Side-chain swaps in a minibinder for serine O-acetyltransferase

The target is serine O-acetyltransferase from Alphaproteobacteria.

Target sequence: MILFGIEVPARLAIGPGLVIPHSNGIVIGAGAIGSDVTIYQGVTFGANLADFDFDMDQRPIVEDKVIVTAGAKVIGSVRLGTGAVIGANAVVLSDIPPNMLAVGIPAIARARSKV

Starting binder: SPAANLTPAQRREVRGYKRMLLDLLDTTLADGQITEAQYRRVRAEAEGVEQNPRQAEPTLLEIVRLVQEDAAQ

A model of the two together, with the target as the first chain:
Amino acid sequence: MILFGIEVPARLAIGPGLVIPHSNGIVIGAGAIGSDVTIYQGVTFGANLADFDFDMDQRPIVEDKVIVTAGAKVIGSVRLGTGAVIGANAVVLSDIPPNMLAVGIPAIARARSKV
Amino acid sequence: SPAANLTPAQRREVRGYKRMLLDLLDTTLADGQITEAQYRRVRAEAEGVEQNPRQAEPTLLEIVRLVQEDAAQ
């Protein structure tokens, strides 16, 4: 299946309101994408390749309103909680709680600043 | 080999994973988070991932470990 010029798994469920401002270099090997998700350029969602069955349960789950910023890598059976923000070039290898900011390699969740 | 049994779609995912590893290596080297010697060694491992996809996750985790070691200095 081709989405915004990006090949995605045929069984991937995608909620309404997906935004891809710049589709360059995006790889979507996710298991599910919720509503109102934003994905920037250079983002990779990938299964853990050791399994090779490409099981949808071994892929990232992206909940509603998540923002995945440029160059972030989200790998394996992890859940990005509702409203989480993934920092640029972060490497996410574990679950990110709702509404948290995850940054670094490996990504560490922290409270988001209020404006 | 196990790689010979992948579908075309699965082979594309393996190539995407390899590209991700190479981009991560380039970024972490440029940011000073790994040394050039570490980059060359791990890059050689990443280049083999299409022929041995089971090495993909160990290679990713090695990059992460090297970055963590640098941050601890």

All structures and binding outcomes here are computational predictions, and none has been measured.

Problem: The starting binder is the first parent sequence. How does it respond to R12K+V14L in helix 1?

Solution: Predicted affinity is about the same, so the parent stays. Lys12 keeps the salt bridge that Arg12 makes with target Glu7, suggesting that either positive side chain serves. Leu14, like valine, only grazes target Leu49, though it also brushes Phe52.

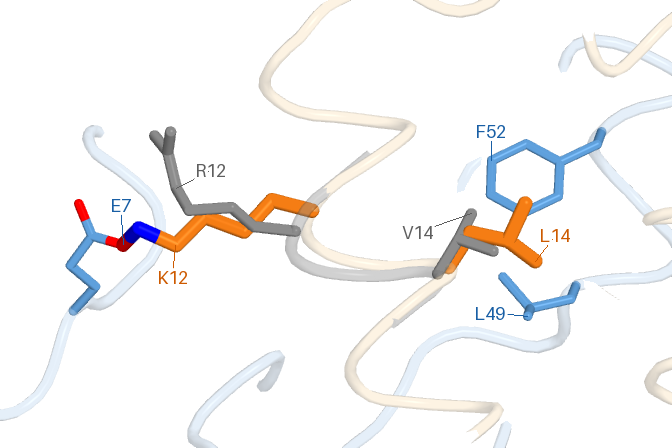
R12K+V14L near target Glu7, Leu49 and Phe52, with old side chains gray, new ones orange and target residues blue. Only one of the repeated predictions is pictured each time, with dashes for its possible hydrogen bonds; only those that persist from model to model count as bonds in the text.

Problem: What does Y17E+R19Q, also in helix 1, do?

Solution: It underperforms in silico and is dropped. Tyr17 rests against target Leu49 and Ile75, while Glu17 keeps only Leu49. A charged group probably suits these greasy neighbors less than a ring does. Gln19 also loses arginine's faint touch on target Val27.

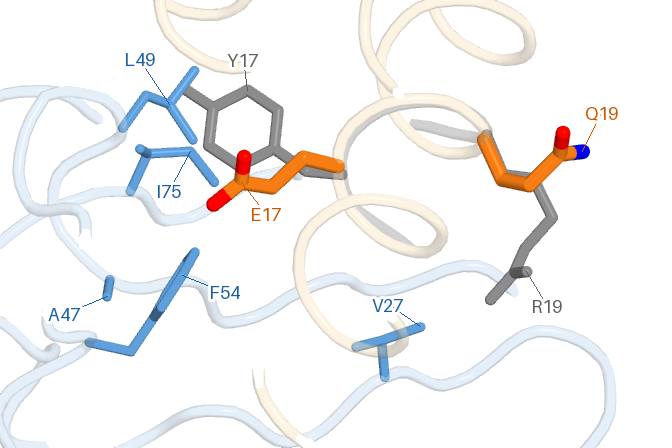
Y17E+R19Q with target Val27, Leu49 and Ile75.

Problem: How does Q10E+Y17E compare with the parent sequence?

Solution: It is far inferior by the score and is discarded. Glu17 again loses target Ile75, while Glu10 lies against target Phe54 as glutamine does. The steeper fall may reflect a second new negative charge, but the contacts do not settle this.

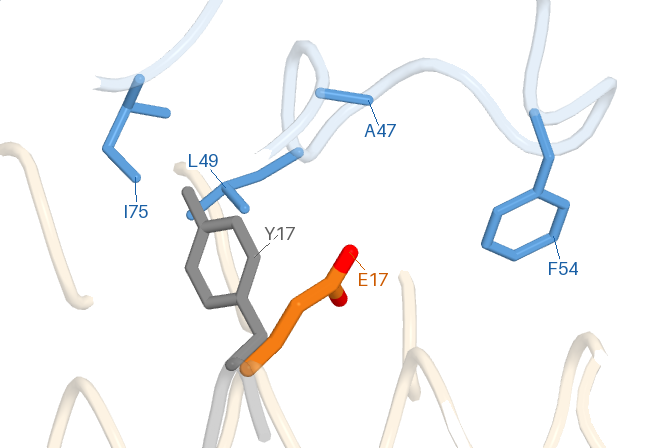
Y17E beside target Ala47, Leu49, Phe54 and Ile75.

Problem: The next step makes E13H+L24I in helix 1. What follows?

Solution: The pair roughly ties by the score, leaving the parent in place. His13 gives up glutamate's salt bridge to target Arg59, but hydrogen-bonds to the target's Ala47 backbone and nestles against its Leu49, Phe54 and Met56. Ile24 keeps target Val91 and adds Lys73. These gains may offset the losses, which include binder Arg12's bridge to target Glu7.

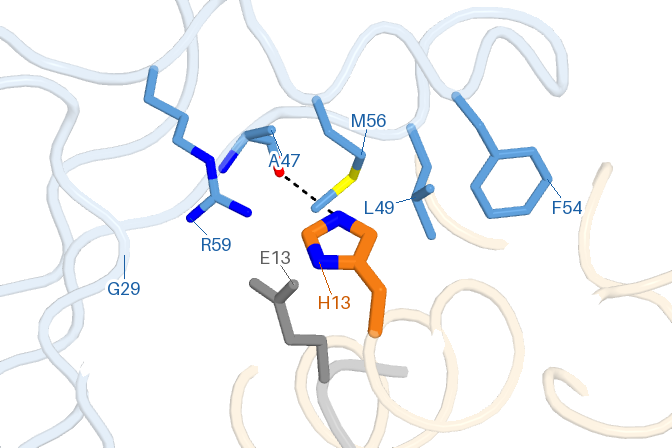
E13H among target Ala47, Leu49, Phe54, Met56 and Arg59.

Problem: What is the effect of Q10V+E13Y?

Solution: Predicted affinity is lower, and neither swap is kept. Val10 still meets target Phe54. Tyr13, like histidine, bonds to the target's Ala47 backbone and loses the Arg59 bridge, but it does not reach target Met56. It may compensate less fully, or valine may carry the cost.

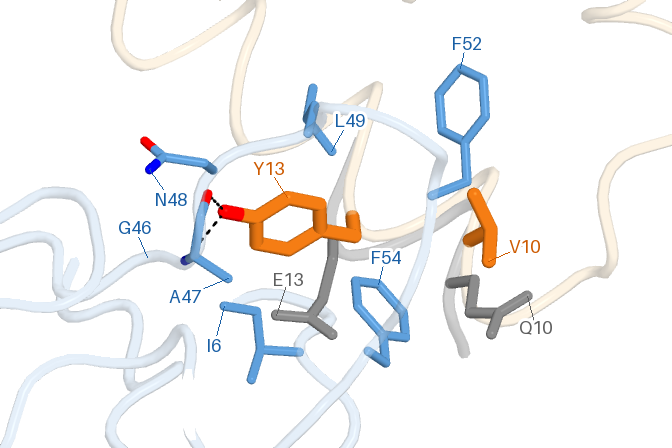
Q10V+E13Y with target Ala47, Leu49 and Phe54.

Problem: Q33I+V67Y alters a loop and helix 3. How does it fare?

Solution: It underperforms badly in silico and is set aside. Ile33 loses glutamine's light touch on target Ile105, while Tyr67 leans on that residue as valine does. The ring may be too bulky there, though the contacts hardly explain so large a drop.

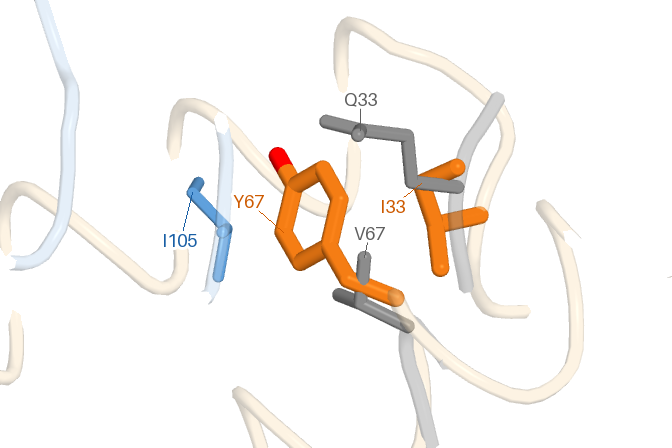
Q33I+V67Y around target Ile105.

Problem: What happens with L6W+L60S, in the opening loop and helix 3?

Solution: Predicted affinity is much lower, so the parent stays. Trp6 keeps leucine's contact with target Phe54 and adds Phe52. Small, polar Ser60, however, no longer reaches target Ile75, and binder Ala56 leaves target Leu49. Lost hydrophobic packing is the likely cause, although tryptophan may contribute.

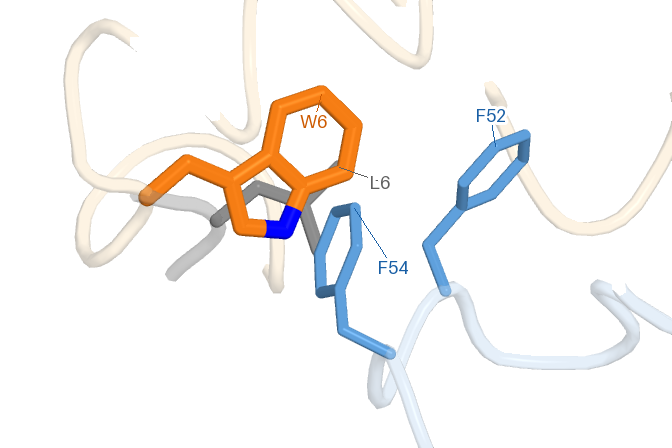
L6W beside target Phe52 and Phe54.

Problem: Where does E13M+A56M, spanning helices 1 and 3, stand?

Solution: It is inferior by the score and is not kept. Met13 touches target Phe54 and Arg59 but has no charge for a salt bridge, plausibly the main loss. Binder Met56 meets target Leu49 just as alanine does.

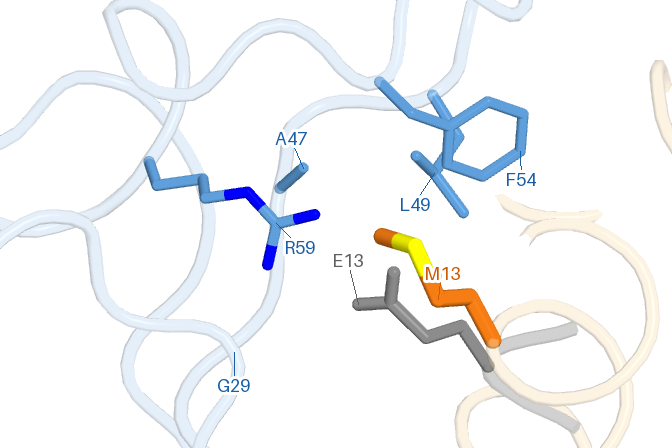
E13M with target Leu49, Phe54 and Arg59.

Problem: How do the adjacent swaps R12Q+E13D perform?

Solution: They perform about as well in silico as the parent, which is retained. Gln12 cannot form a salt bridge with target Glu7 and merely skims it. The shorter Asp13 lets go of target Phe54 but keeps the bridge to Arg59. The Glu7 bridge therefore looks dispensable.

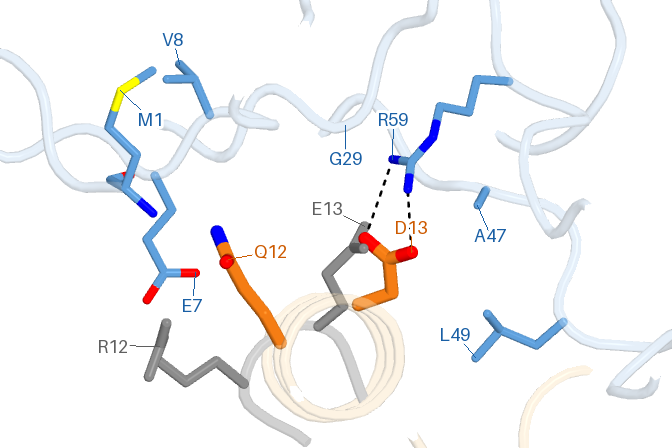
R12Q+E13D near target Glu7 and Arg59.

Problem: What comes of D31N+A56I, in helices 1 and 3?

Solution: It outperforms the parent in silico and becomes the new parent sequence. Position 31 has no lasting target contact either way. Ile56 sets a larger, branched side chain against target Leu49. Meanwhile binder Tyr17 leaves target Ile75, settles on Thr44 and Gly46, and hydrogen-bonds to the Ala47 backbone. This reseating may explain the gain, but neither swap can be credited alone.

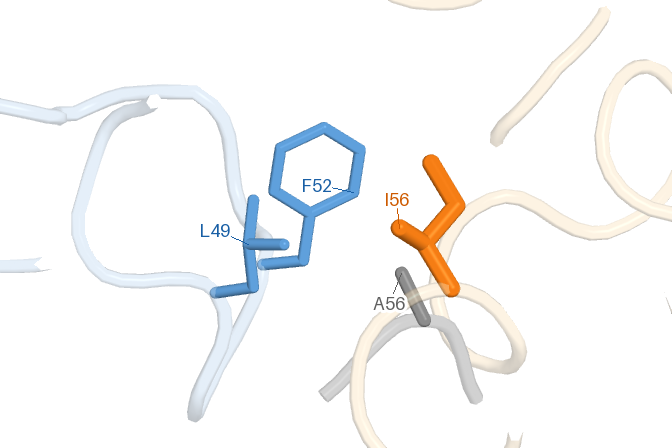
A56I next to target Leu49 and Phe52.

Problem: On this parent, what does Q10R+V67N do?

Solution: Predicted affinity is lower, and the pair is dropped. Arg10 hydrogen-bonds to the target's Phe52 backbone but brings positive charge near its Arg59, and binder Leu6 and Val14 lose target Phe54. Asn67 puts a polar amide in valine's place against target Ile105. Either mismatch could be responsible.

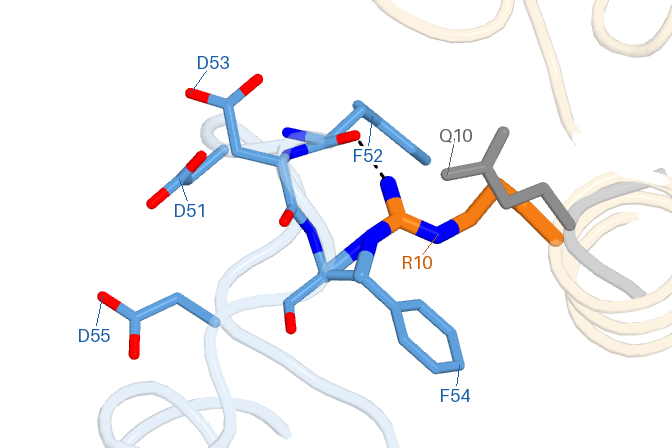
Q10R alongside target Phe52, Asp53 and Phe54.

Problem: What results from E57L+D70N in helix 3?

Solution: It is superior by the score, and both swaps join the parent sequence. Glu57 rests on target Ala50, whereas Leu57 only brushes Asn48 and Ala50. Position 70 stays clear of the target. The contacts do not explain the gain, though shedding two negative charges might help.

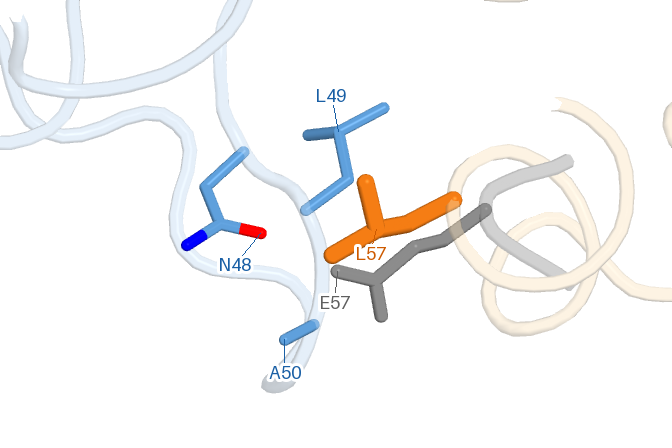
E57L near target Asn48, Leu49 and Ala50.

Problem: How does E13K+Q68L compare with the updated parent?

Solution: Predicted affinity is far lower, so both are discarded. Lys13 replaces the salt bridge to target Arg59 with a like charge, and helix 1 loses contacts with target Glu7 and Val27. Leu68 keeps glutamine's contact with target Pro106, leaving repulsion as the likelier cause.

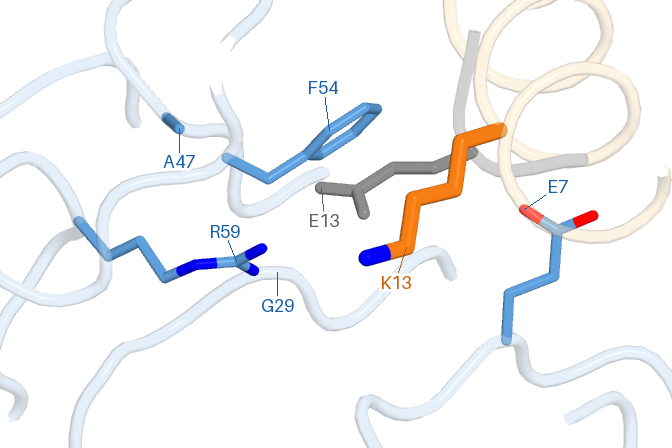
E13K with target Glu7, Phe54 and Arg59.

Problem: Does E13Q+V14L change the standing?

Solution: It underperforms in silico, and the parent stays. Gln13 has nearly glutamate's shape and still touches target Phe54, but the Arg59 bridge is gone. Leu14 meets target Phe52 instead of valine's Phe54. Since V14L appeared in an earlier tie, the missing charge is the stronger suspect.

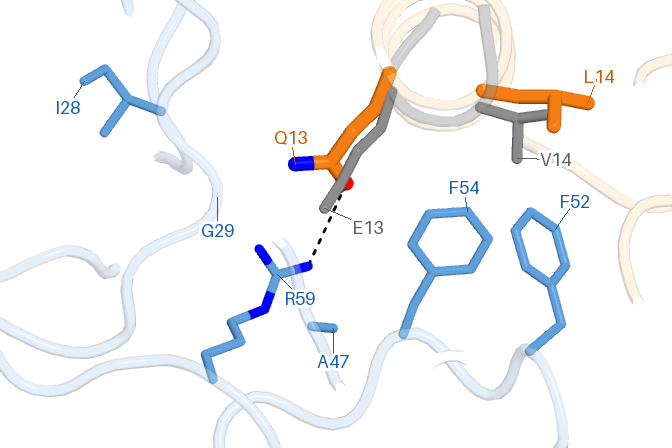
E13Q+V14L with target Phe52, Phe54 and Arg59.

Problem: What does L57A+L60I in helix 3 bring?

Solution: Predicted affinity is essentially unchanged, and the parent is kept. Ala57 just grazes target Asn48, suggesting that leucine's bulk matters little there. Ile60 preserves the hydrophobic contact with target Ile75 that serine lost.

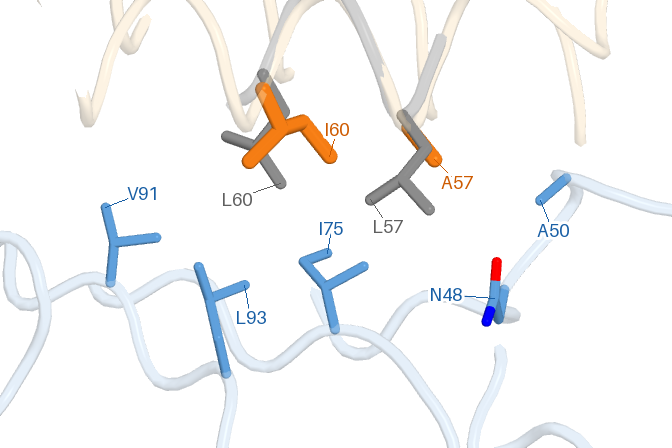
L57A+L60I near target Asn48, Ala50 and Ile75.

Problem: How does the step Y17I+V64I turn out?

Solution: It is inferior by the score and is not adopted. In this parent, Tyr17 covers target Val27, Thr44, Gly46 and Leu49 and bonds to the Ala47 backbone. Ile17 loses that bond and hardly reaches the surface. Ile64 adds target Leu93 to valine's Ile105 and Pro106, apparently too little to compensate.

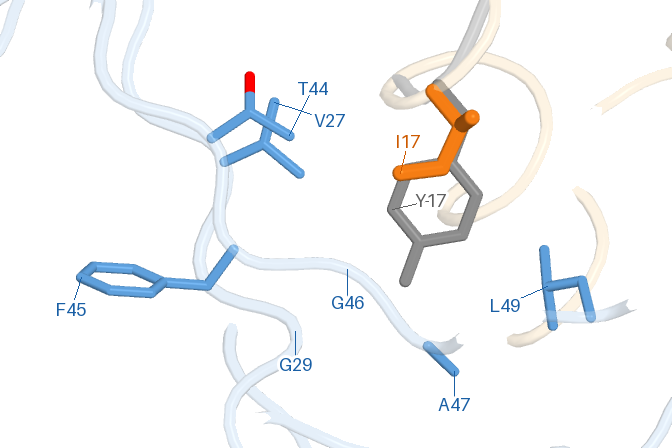
Y17I facing target Val27, Thr44, Gly46, Ala47 and Leu49.

Problem: What is the outcome of R12M+Y17F?

Solution: Predicted affinity is lower, so the parent stands. Met12 touches target Glu7 without a salt bridge. Phe17 keeps a ring on target Gly46 and Leu49 but loses Val27, Thr44 and the hydrogen bond to Ala47. Because that bridge was lost in earlier ties, tyrosine's missing hydroxyl probably matters more.

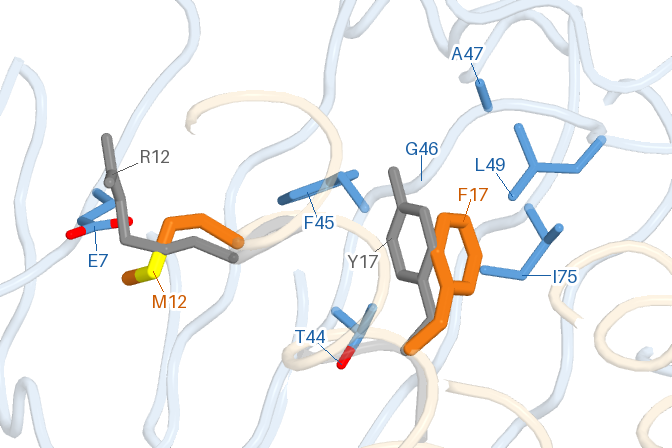
R12M+Y17F with target Glu7, Gly46, Ala47 and Leu49.

The best design carries D31N+A56I+E57L+D70N. It far outperforms the starting binder in silico, and its interface is predicted with confidence.

Final binder: SPAANLTPAQRREVRGYKRMLLDLLDTTLANGQITEAQYRRVRAEAEGVEQNPRQILPTLLEIVRLVQENAAQ

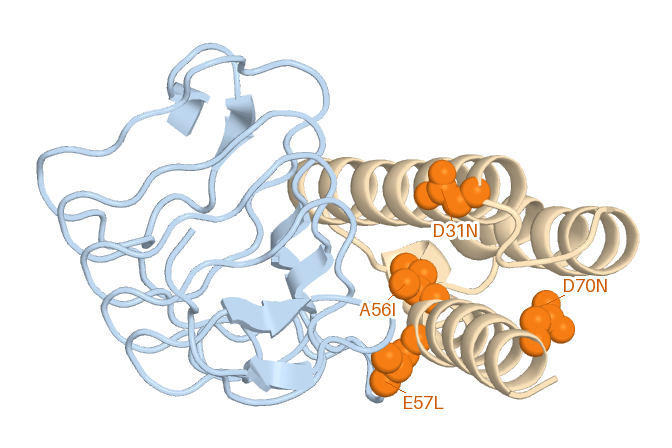
The whole final complex, with the target pale blue, the binder pale orange and side chains that differ from the start as orange spheres.

Since the swaps came in pairs, the lessons for single positions are inferences. In helix 1, the predictions favor tyrosine at 17, with its ring over target Thr44, Gly46 and Leu49 and a hydrogen bond to the Ala47 backbone. They favor an acid at 13 opposite target Arg59, with histidine a possible substitute, while position 12 looks more forgiving. Binder Leu6, Gln10 and Val14 gather around target Phe54, and Met20, Asp23 and Leu24 extend the interface toward target Lys73 and Val91.

In helix 3, the predictions favor medium-sized hydrophobic side chains: leucine or isoleucine at 60 against target Ile75, and valine at 64 and 67 against target Ile105. They also favor Ile56 with uncharged residues at 31, 57 and 70, although none of these four holds a firm target contact in the final model. They disfavor positive charge near target Arg59, any tested replacement of Tyr17, a small polar residue at 60, and a bulky or polar one at 67.